Side-chain substitutions in a nanobody designed against UreF

The target is the urease accessory protein UreF from Alkalilimnicola ehrlichii.

Target sequence: MSTETNPGLAQRRLWQLISPTLPIGAYSYSAGLEYAVEAGWLRNADAVADWLQGQLHHALAPVDIPALARLHAAWQSDDAVAVHYWSQWLRACRETKELREEDRHVGQALARLLRDLDLPEAAPWVDDPIAGWPTLYALAVARWAIPLETAAEAYLWAWCENQVSAAIKLVPLGQTAGQRLLLEMAEPVGEAARQGLALEDEEMGGGLPGVALASSLHETQYSRLFRS

Starting nanobody, numbered sequentially rather than by an antibody scheme: EVQLVESGGGVVQPGGSLRLSCAASGFAISTYGMYWYRQAAGIERELIATILTTGIKQYVDSVKGRFTISRDNSENTMYLQMNSLRAEDTGLYYCARVSIRLGWKYYWGQGTLVTVSS

Structure prediction before any mutation:
């Protein structure tokens, strides 16, 4: 994409991309928190804060953020193989079928939106089983010239905001307690983004055997994008 | 301008080996991930192996452990080492590169025929 960058415009496009009003339907990134509440792990604001920090540092920083960086680079370099590989890698890292389906649904919804906003590269992902949120988020970041570090922080912030919104309803928490949580998470969000962006390939996945998880093309065989 | 030329196909007995080559011109293979596909008679082409610019590799389950994808950036050539060949590996083998920016456009070679028969 040959574009003249406007830092202010890129920033406003990022604000749109992470907005709670983004029209991705009823999809929500809250299945993990819902499970934690049902399990009795989250009974007050302090427990939620601990859980959020644990997820930021042990689930998102070693998985979502380094994959986002690689997907971003792959979209910028026109590298279809890398886009597919890191998409499949991310899907393999989702611990449960419910988490994989959640990620696929929000990713496909974003693909539909981006296609309709004149990013035609998103079109094949609308129905693709390996679509996920980070893949399509990375496409928008690349095409809208949003700086990667800023986009990584925004990714985690939007995740935290969604989790806190769910916690207000489900724990439950008061509205002011929710705002206090977000205030507390601002520094951990920045730290988690920096940590994830600094990871080498062999450090990704939080100790998962990444090569074994990512070495199979099984789900690619069912992707129309790569069976041609 | 972009061209891919496969070679190395032939007739081999079950259990045998072949090494396929994919010579690229018009671009540097160091800058793109590359694909190997195969096509048996009457079937759509299927992706069987990939290699990323970083050297990370992927394979379909049916060839994993038997086939090895590799490349030599100085020769601008990609390879597929095929060991323990089986009758079901028979087909036309293609290398490919894809351009996302040109609408997910595939660049194919002409293919090289592999026949595994006794």
């Amino acid at each position: 994409m040959s574009t003249e960058t406007n830092p202010g415009l890129a920033q406003r496009r990022l604000w749109q991309l992470i907005s709670p009003t983004l029209p991705i339907g009823a999809y929500s990134y809250s299945a993990g928190l819902e499970y934690a509440v049902e399990a009795g792990w989250l009974r007050n604001a302090d427990a939620v804060a601990d859980w959020l920090q644990g997820q930021l540092h042990h689930a998102l920083a070693p998985v979502d953020i380094p994959a986002l960086a690689r997907l971003h680079a792959a979209w910028q370099s026109d590298d279809a193989v890398a886009v597919h590989y890191w998409s499949q890698w991310l899907r393999a890292c989702r611990e449960t079928k419910e988490l994989r389906e959640e990620d696929r649904h929000v990713g496909q919804a974003l693909a539909r939106l981006l296609r309709d906003l004149d990013l035609p590269e998103a079109a094949p992902w609308v129905d693709d089983p390996i679509a996920g949120w980070p893949t399509l988020y990375a496409l928008a970041v690349a095409r809208w010239a949003i700086p990667l570090e800023t986009a990584a922080e925004a990714y985690l912030w939007a995740w935290c905001e969604n989790q806190v919104s769910a916690a207000i309803k489900l724990v439950p928490l008061g509205q002011t307690a929710g705002q206090r949580l977000l205030l507390e998470m601002a520094e951990p969000v920045g730290e988690a983004a920096r940590q994830g962006l600094a990871l080498e390939d062999e450090e990704m996945g939080g100790g998962l055997p990444g090569v074994a998880l990512a070495s199979s093309l099984h789900e690619t065989q069912y992707s129309r994008l790569f069976r041609s | 301008e972009v061209q891919l030329v496969e070679s190395g196909g032939g007739v081999v007995q079950p259990g045998g080996s072949l090494r396929l080559s994919c010579a690229a011109s018009g671009f540097a293979i160091s800058t793109y991930g590359m694909y190997w596909y195969r096509q048996a008679a009457g079937i759509e082409r299927e992706l069987i192996a990939t290699i990323l610019t970083t050297g990370i590799k992927q394979y379909v389950d049916s060839v994993k452990g038997r086939f090895t994808i590799s490349r030599d950036n100085s020769e601008n050539t990609m390879y597929l080492q095929m060991n323990s060949l089986r009758a079901e590996d028979t087909g036309l083998y293609y290398c490919a590169r894809v351009s996302i920016r040109l609408g997910w456009k595939y660049y194919w070679g002409q293919g090289t025929l592999v026949t595994v028969s006794s």

All structures and binding outcomes here are predicted by computation, and none has been measured.

The first variant, Q58E/S99T, ranks far worse than the starting design. In the starting nanobody, Gln58 of CDR2 lies against the target's Tyr85, Ser215 and Leu217 and hydrogen-bonds to Gln88 and the Ala214 backbone. Ser99, in CDR3, hydrogen-bonds to target Asp78. The variant cannot be placed reliably on UreF, so its contacts are unknown. Glutamate adds a charge and lacks glutamine's hydrogen-bond donor, while threonine adds a branch near the backbone, and either could be responsible. The start remains the working design, the one on which the next variant is built.

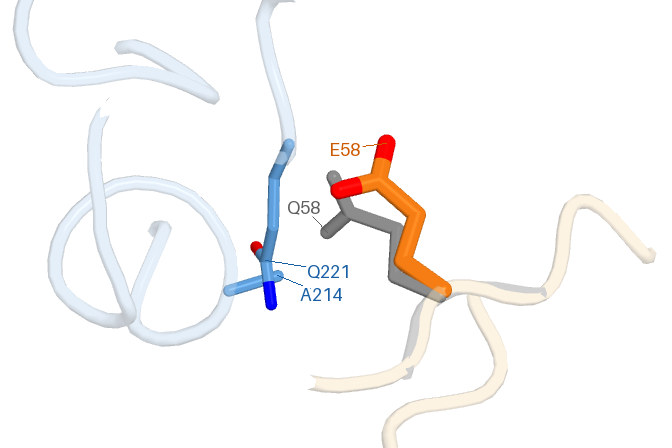
Q58E near target Ala214 and Gln221, with the old binder laid onto the new pose, the old side chain gray, the new one orange and target residues blue. Each close-up shows one of several predicted models, with close polar atoms joined by dashes; the discussion ignores those that don't recur across predictions.

Q58L/I100L is expected to be a far weaker binder than the working design. Leu58 touches target Tyr85, Leu213 and Ser216 but cannot make glutamine's side-chain hydrogen bonds. In CDR3, Leu100 keeps isoleucine's contacts with target Trp75, Asp78 and Ala80 and loses the one with Glu121. The nanobody also shifts, giving up hydrogen bonds to target Asp79 and the Phe226 backbone. The cost cannot be assigned to either substitution alone.

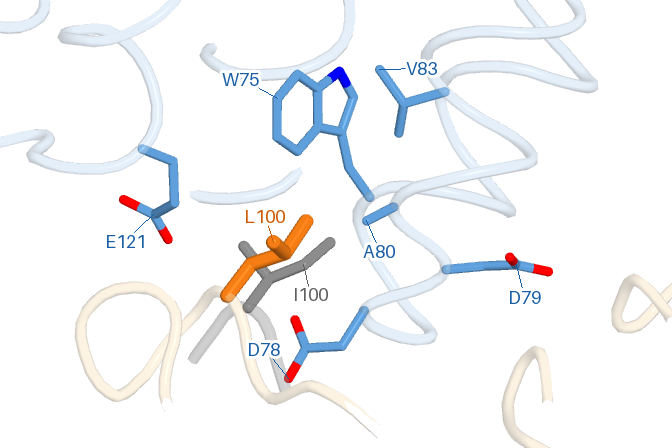
I100L among target Trp75, Asp78, Ala80 and Glu121.

With M34L/W104Y, the design ranks slightly better. Residue 34 of CDR1 only grazes target Val81, whether methionine or leucine. In CDR3, Trp104 rests on the target's Trp75, Ala80, Pro124, Trp125 and Leu225 and hydrogen-bonds to the Glu121 backbone. Tyrosine preserves that bond, sits against Glu121, Pro124 and Leu225, and adds a hydrogen bond to Trp125. A smaller ring with a polar tip may suit this partly polar patch, although Leu34 could also contribute. Both substitutions enter the working design.

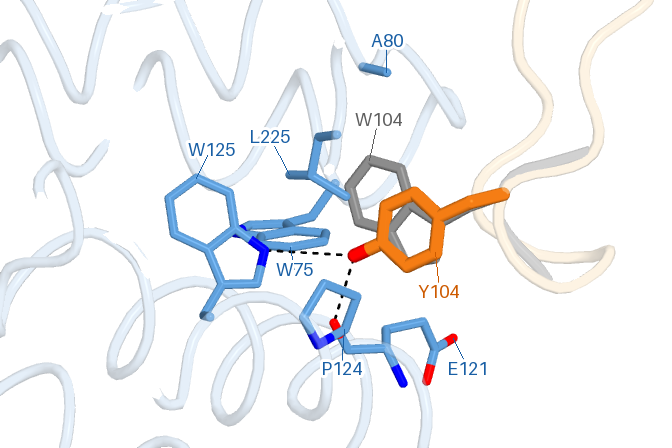
W104Y with target Trp75, Glu121, Pro124, Trp125 and Leu225.

T53S, in CDR2, ranks worse. Threonine and serine each make only marginal contact with target Asp79, so the local contacts do not explain the drop. Elsewhere, the binder's Tyr32 loses target Asp78 and its Tyr37 loses target Phe226. Threonine's methyl group may help to hold the loop in shape, and Thr53 stays.

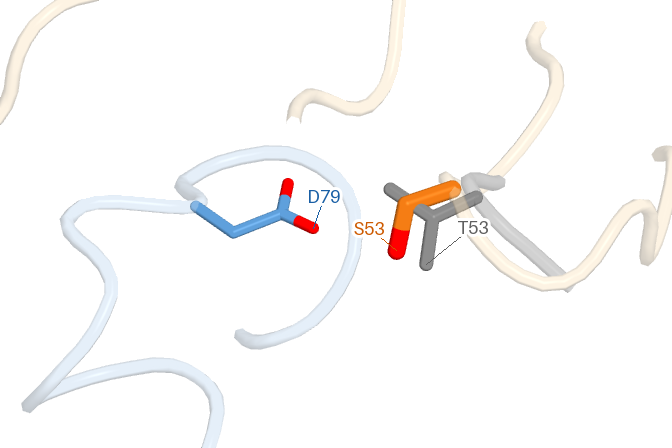
T53S beside target Asp79.

The CDR3 substitution R101S leaves the ranking about where it was. Arg101 hydrogen-bonds to the backbone of target Gln76, but it also puts a positive charge near target Arg143. Serine gives up both, keeps the main-chain hydrogen bond to target Asp78, and adds a side-chain bond to the same residue. The gains and losses plausibly cancel, and the working design keeps arginine.

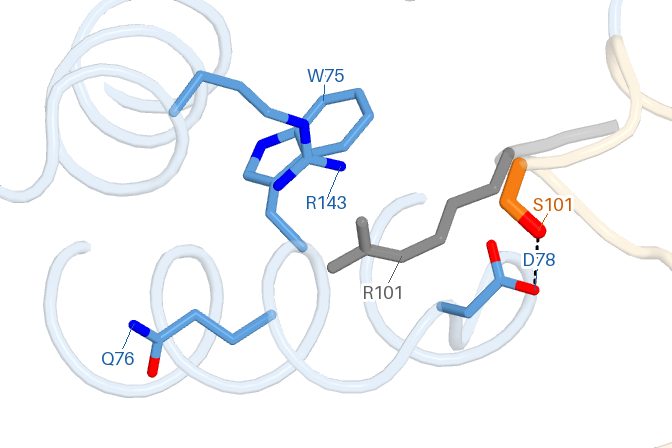
R101S with target Gln76, Asp78 and Arg143.

Q58K is expected to give a far weaker binder. In the working design, Gln58 lies against target Tyr85 and Leu217 and hydrogen-bonds to Gln88, whereas the lysine variant has no dependable predicted placement. Because this substitution comes alone, it shows that position 58 itself is sensitive. Together with the glutamate and leucine variants, it suggests that the site prefers a side chain that is polar but uncharged.

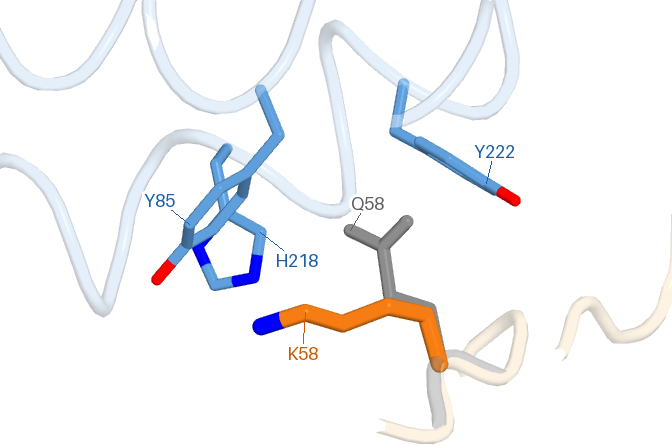
Q58K near target Tyr85, His218 and Tyr222, with the old binder superimposed on the new pose.

L52S, in CDR2, ranks better. Leu52 touches target Val81, Ala82 and Tyr85, and serine keeps Val81 and Ala82 without reaching Tyr85. Its neighbours in the binder gain contacts: Thr53 now hydrogen-bonds to target Asp79 through both backbone and side chain, and Thr50 meets target Val81. Some contacts go, including the bond from the binder's Gly33 backbone to Asp79. The smaller residue probably lets CDR2 settle against that aspartate, which illustrates why a side chain should be judged together with its neighbours. Ser52 joins the working design.

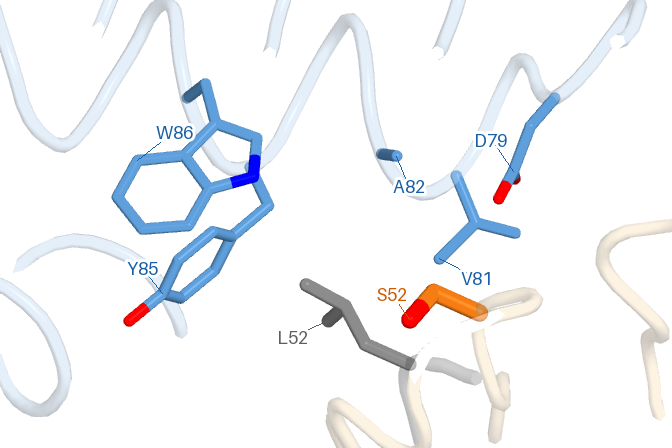
L52S with target Asp79, Val81, Ala82 and Tyr85.

I56M, also in CDR2, ranks about the same. Both side chains lie against target Tyr85 and Trp86, an aromatic surface that seems to accept either a branched or a flexible hydrophobic partner. The binder's Gln58 picks up hydrogen bonds to the target backbone at Ala214 and Ser216 with no evident benefit. Ile56 is retained.

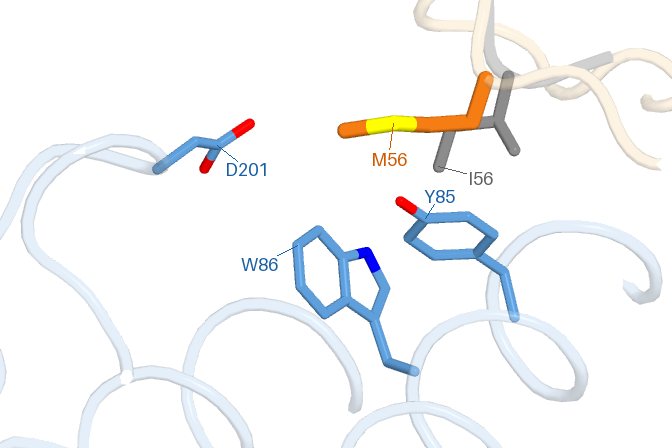
I56M with target Tyr85, Trp86 and Asp201.

The Y106W variant is expected to be a stronger binder. Tyr106, in CDR3, touches Ser228 at the end of the target chain, and tryptophan reaches target Phe226 as well. The larger ring offers more surface to an aromatic partner, although one comparison cannot establish that this contact causes the gain. Trp106 is carried forward.

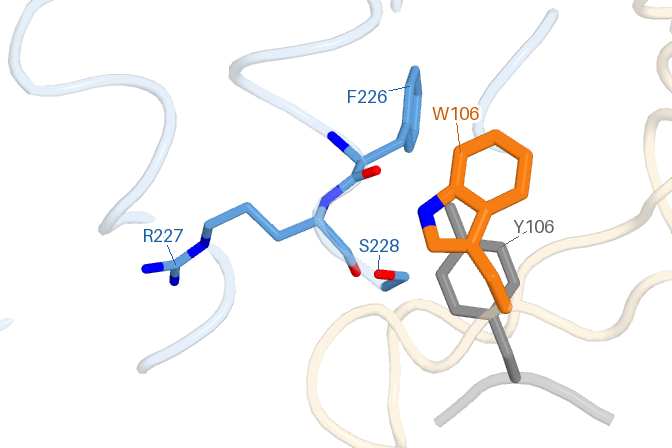
Y106W beside target Phe226, Arg227 and Ser228.

Y35W/S99N ranks worse. In CDR1, Tyr35 sits against target Val81 and Phe226, and tryptophan adds Ala80. In CDR3, Asn99 has no lasting contact to replace serine's hydrogen bond to target Asp78, and the backbone of the binder's Ile100 loses its bond to Asp78 too. A looser hold on this aspartate is a plausible cause, but the extra bulk at position 35 cannot be excluded.

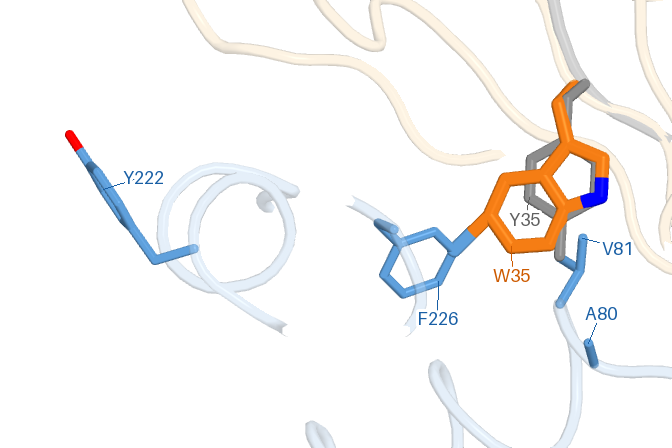
Y35W among target Ala80, Val81, Tyr222 and Phe226.

T31H makes little difference to the ranking. This CDR1 position is at the edge of the interface, where either residue just brushes target Ser77. More distant contacts trade off: the binder's Glu44 gains a salt bridge to target Arg227, for example, while its Tyr32 leaves target Asp78. The working design keeps Thr31.

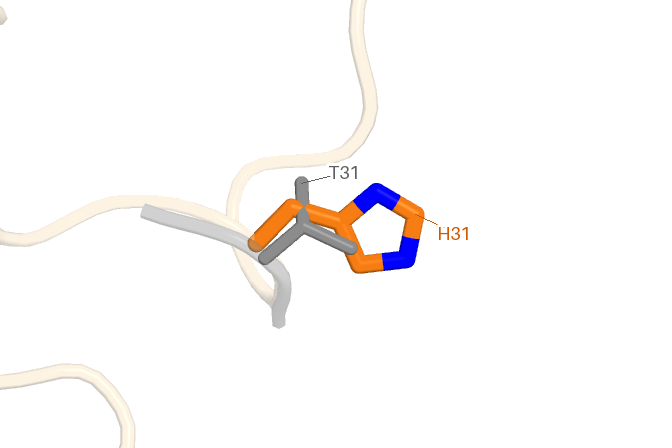
T31H, with no target residue near enough to be drawn.

W106A ranks roughly level with the working design. Alanine loses tryptophan's contacts with target Phe226 and Ser228 and makes no stable ones of its own. Meanwhile, the binder's framework Tyr37 meets Phe226 and its Glu44 pairs with target Arg227, which may compensate. A large ring at 106 is evidently dispensable, so ring contact alone does not explain tryptophan's earlier advantage over tyrosine. Trp106 stays in place.

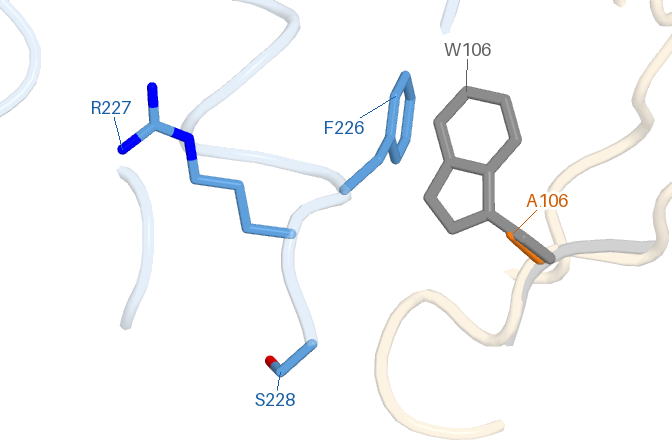
W106A beside target Phe226, Arg227 and Ser228.

For R101D, predicted binding is essentially unchanged. Aspartate escapes the repulsion from target Arg143, but loses the hydrogen bonds to target Gln76 and Asp78 and sits against the similarly charged Asp78. The nanobody shifts, and its Leu47 exchanges contact with target Leu217 for a backbone hydrogen bond to target Tyr222. Position 101 thus tolerates positive, neutral and negative residues, perhaps because each involves a compromise. Arginine is kept.

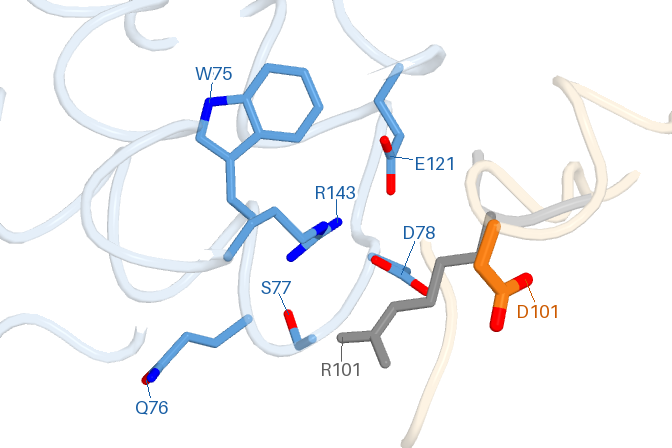
R101D with target Gln76, Ser77, Asp78 and Arg143.

S52L/Y104W, which restores two starting residues, ranks far worse. Leu52 regains target Tyr85, and Trp104 spreads over target Trp75, Ala80, Pro124, Trp125 and Phe226 while keeping the bond to the Glu121 backbone. However, the binder's Thr53 loses its backbone hydrogen bond and close packing with target Asp79. This fits the idea that leucine holds CDR2 away from that aspartate, although the two substitutions are not separated here. Neither is adopted.

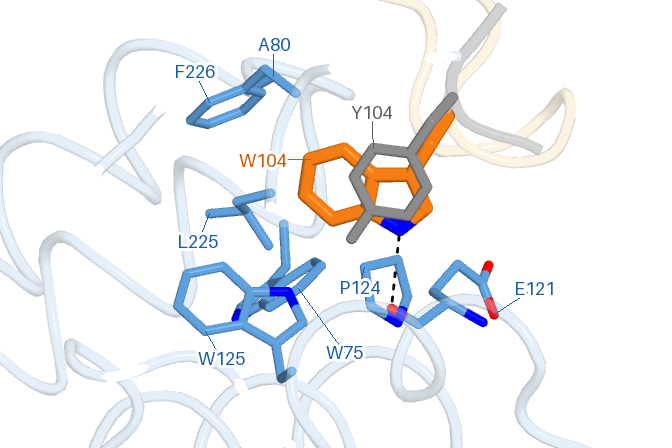
Y104W among target Trp75, Ala80, Glu121, Pro124, Trp125 and Phe226.

W106D ranks about the same as the working design. Aspartate still touches target Phe226 but not Ser228. As in the alanine variant, the binder's Tyr37 gains Phe226 and its Glu44 pairs with target Arg227, while its Glu46 approaches the like charge of target Glu219. This region seems able to rearrange around very different side chains, and the working design is unchanged.

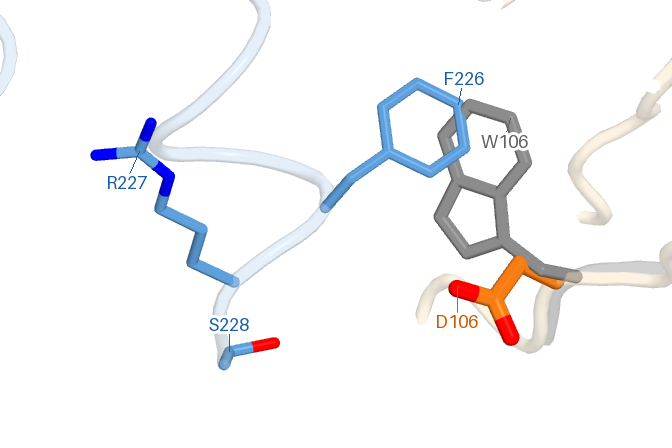
W106D beside target Phe226, Arg227 and Ser228.

The best design overall is M34L/L52S/W104Y/Y106W. It ranks far better than the start, and its interface is predicted with confidence.

Final sequence: EVQLVESGGGVVQPGGSLRLSCAASGFAISTYGLYWYRQAAGIERELIATISTTGIKQYVDSVKGRFTISRDNSENTMYLQMNSLRAEDTGLYYCARVSIRLGYKWYWGQGTLVTVSS

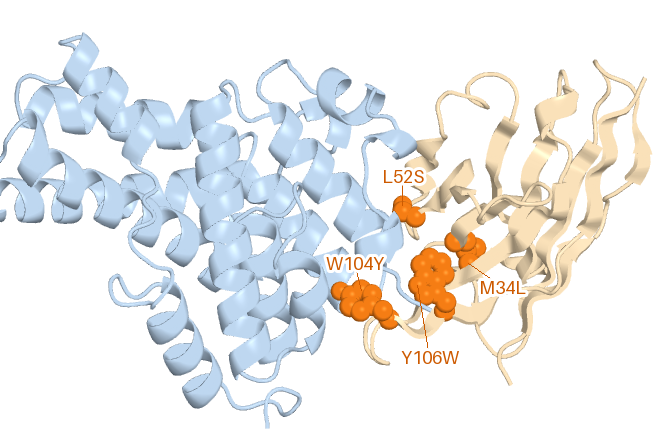
The whole final complex, with UreF pale blue, the nanobody pale orange and the side chains that differ from the start as orange spheres.

The predictions favor a binder that offers hydrogen bonds to UreF's Asp78 and Asp79. The binder's Ser99 and the backbone of Ile100 and Arg101 serve the former, and its Thr53 serves the latter, apparently helped by a small serine at 52. Around these bonds, the binder's Tyr35 covers target Val81 and Phe226, its Ile100 meets target Trp75 and Ala80, and isoleucine or methionine at 56 lies on target Tyr85 and Trp86. Neutral, polar glutamine is preferred at binder position 58, against target Tyr85 and Leu217. Tyrosine at 104 appears to suit the target's Glu121 and Pro124, though it is tested only alongside other substitutions.

Binder positions 31 and 101 tolerate the changes tried. At 106, tryptophan ranks above tyrosine, yet alanine and aspartate do about as well as tryptophan. The predictions argue against replacing the binder's Gln58, trimming Thr53 to serine, returning to leucine at 52, or enlarging residues 35 and 99 together. Above all, they disfavor extra hydrophobic contact that comes at the expense of hydrogen bonds to the target's two aspartates.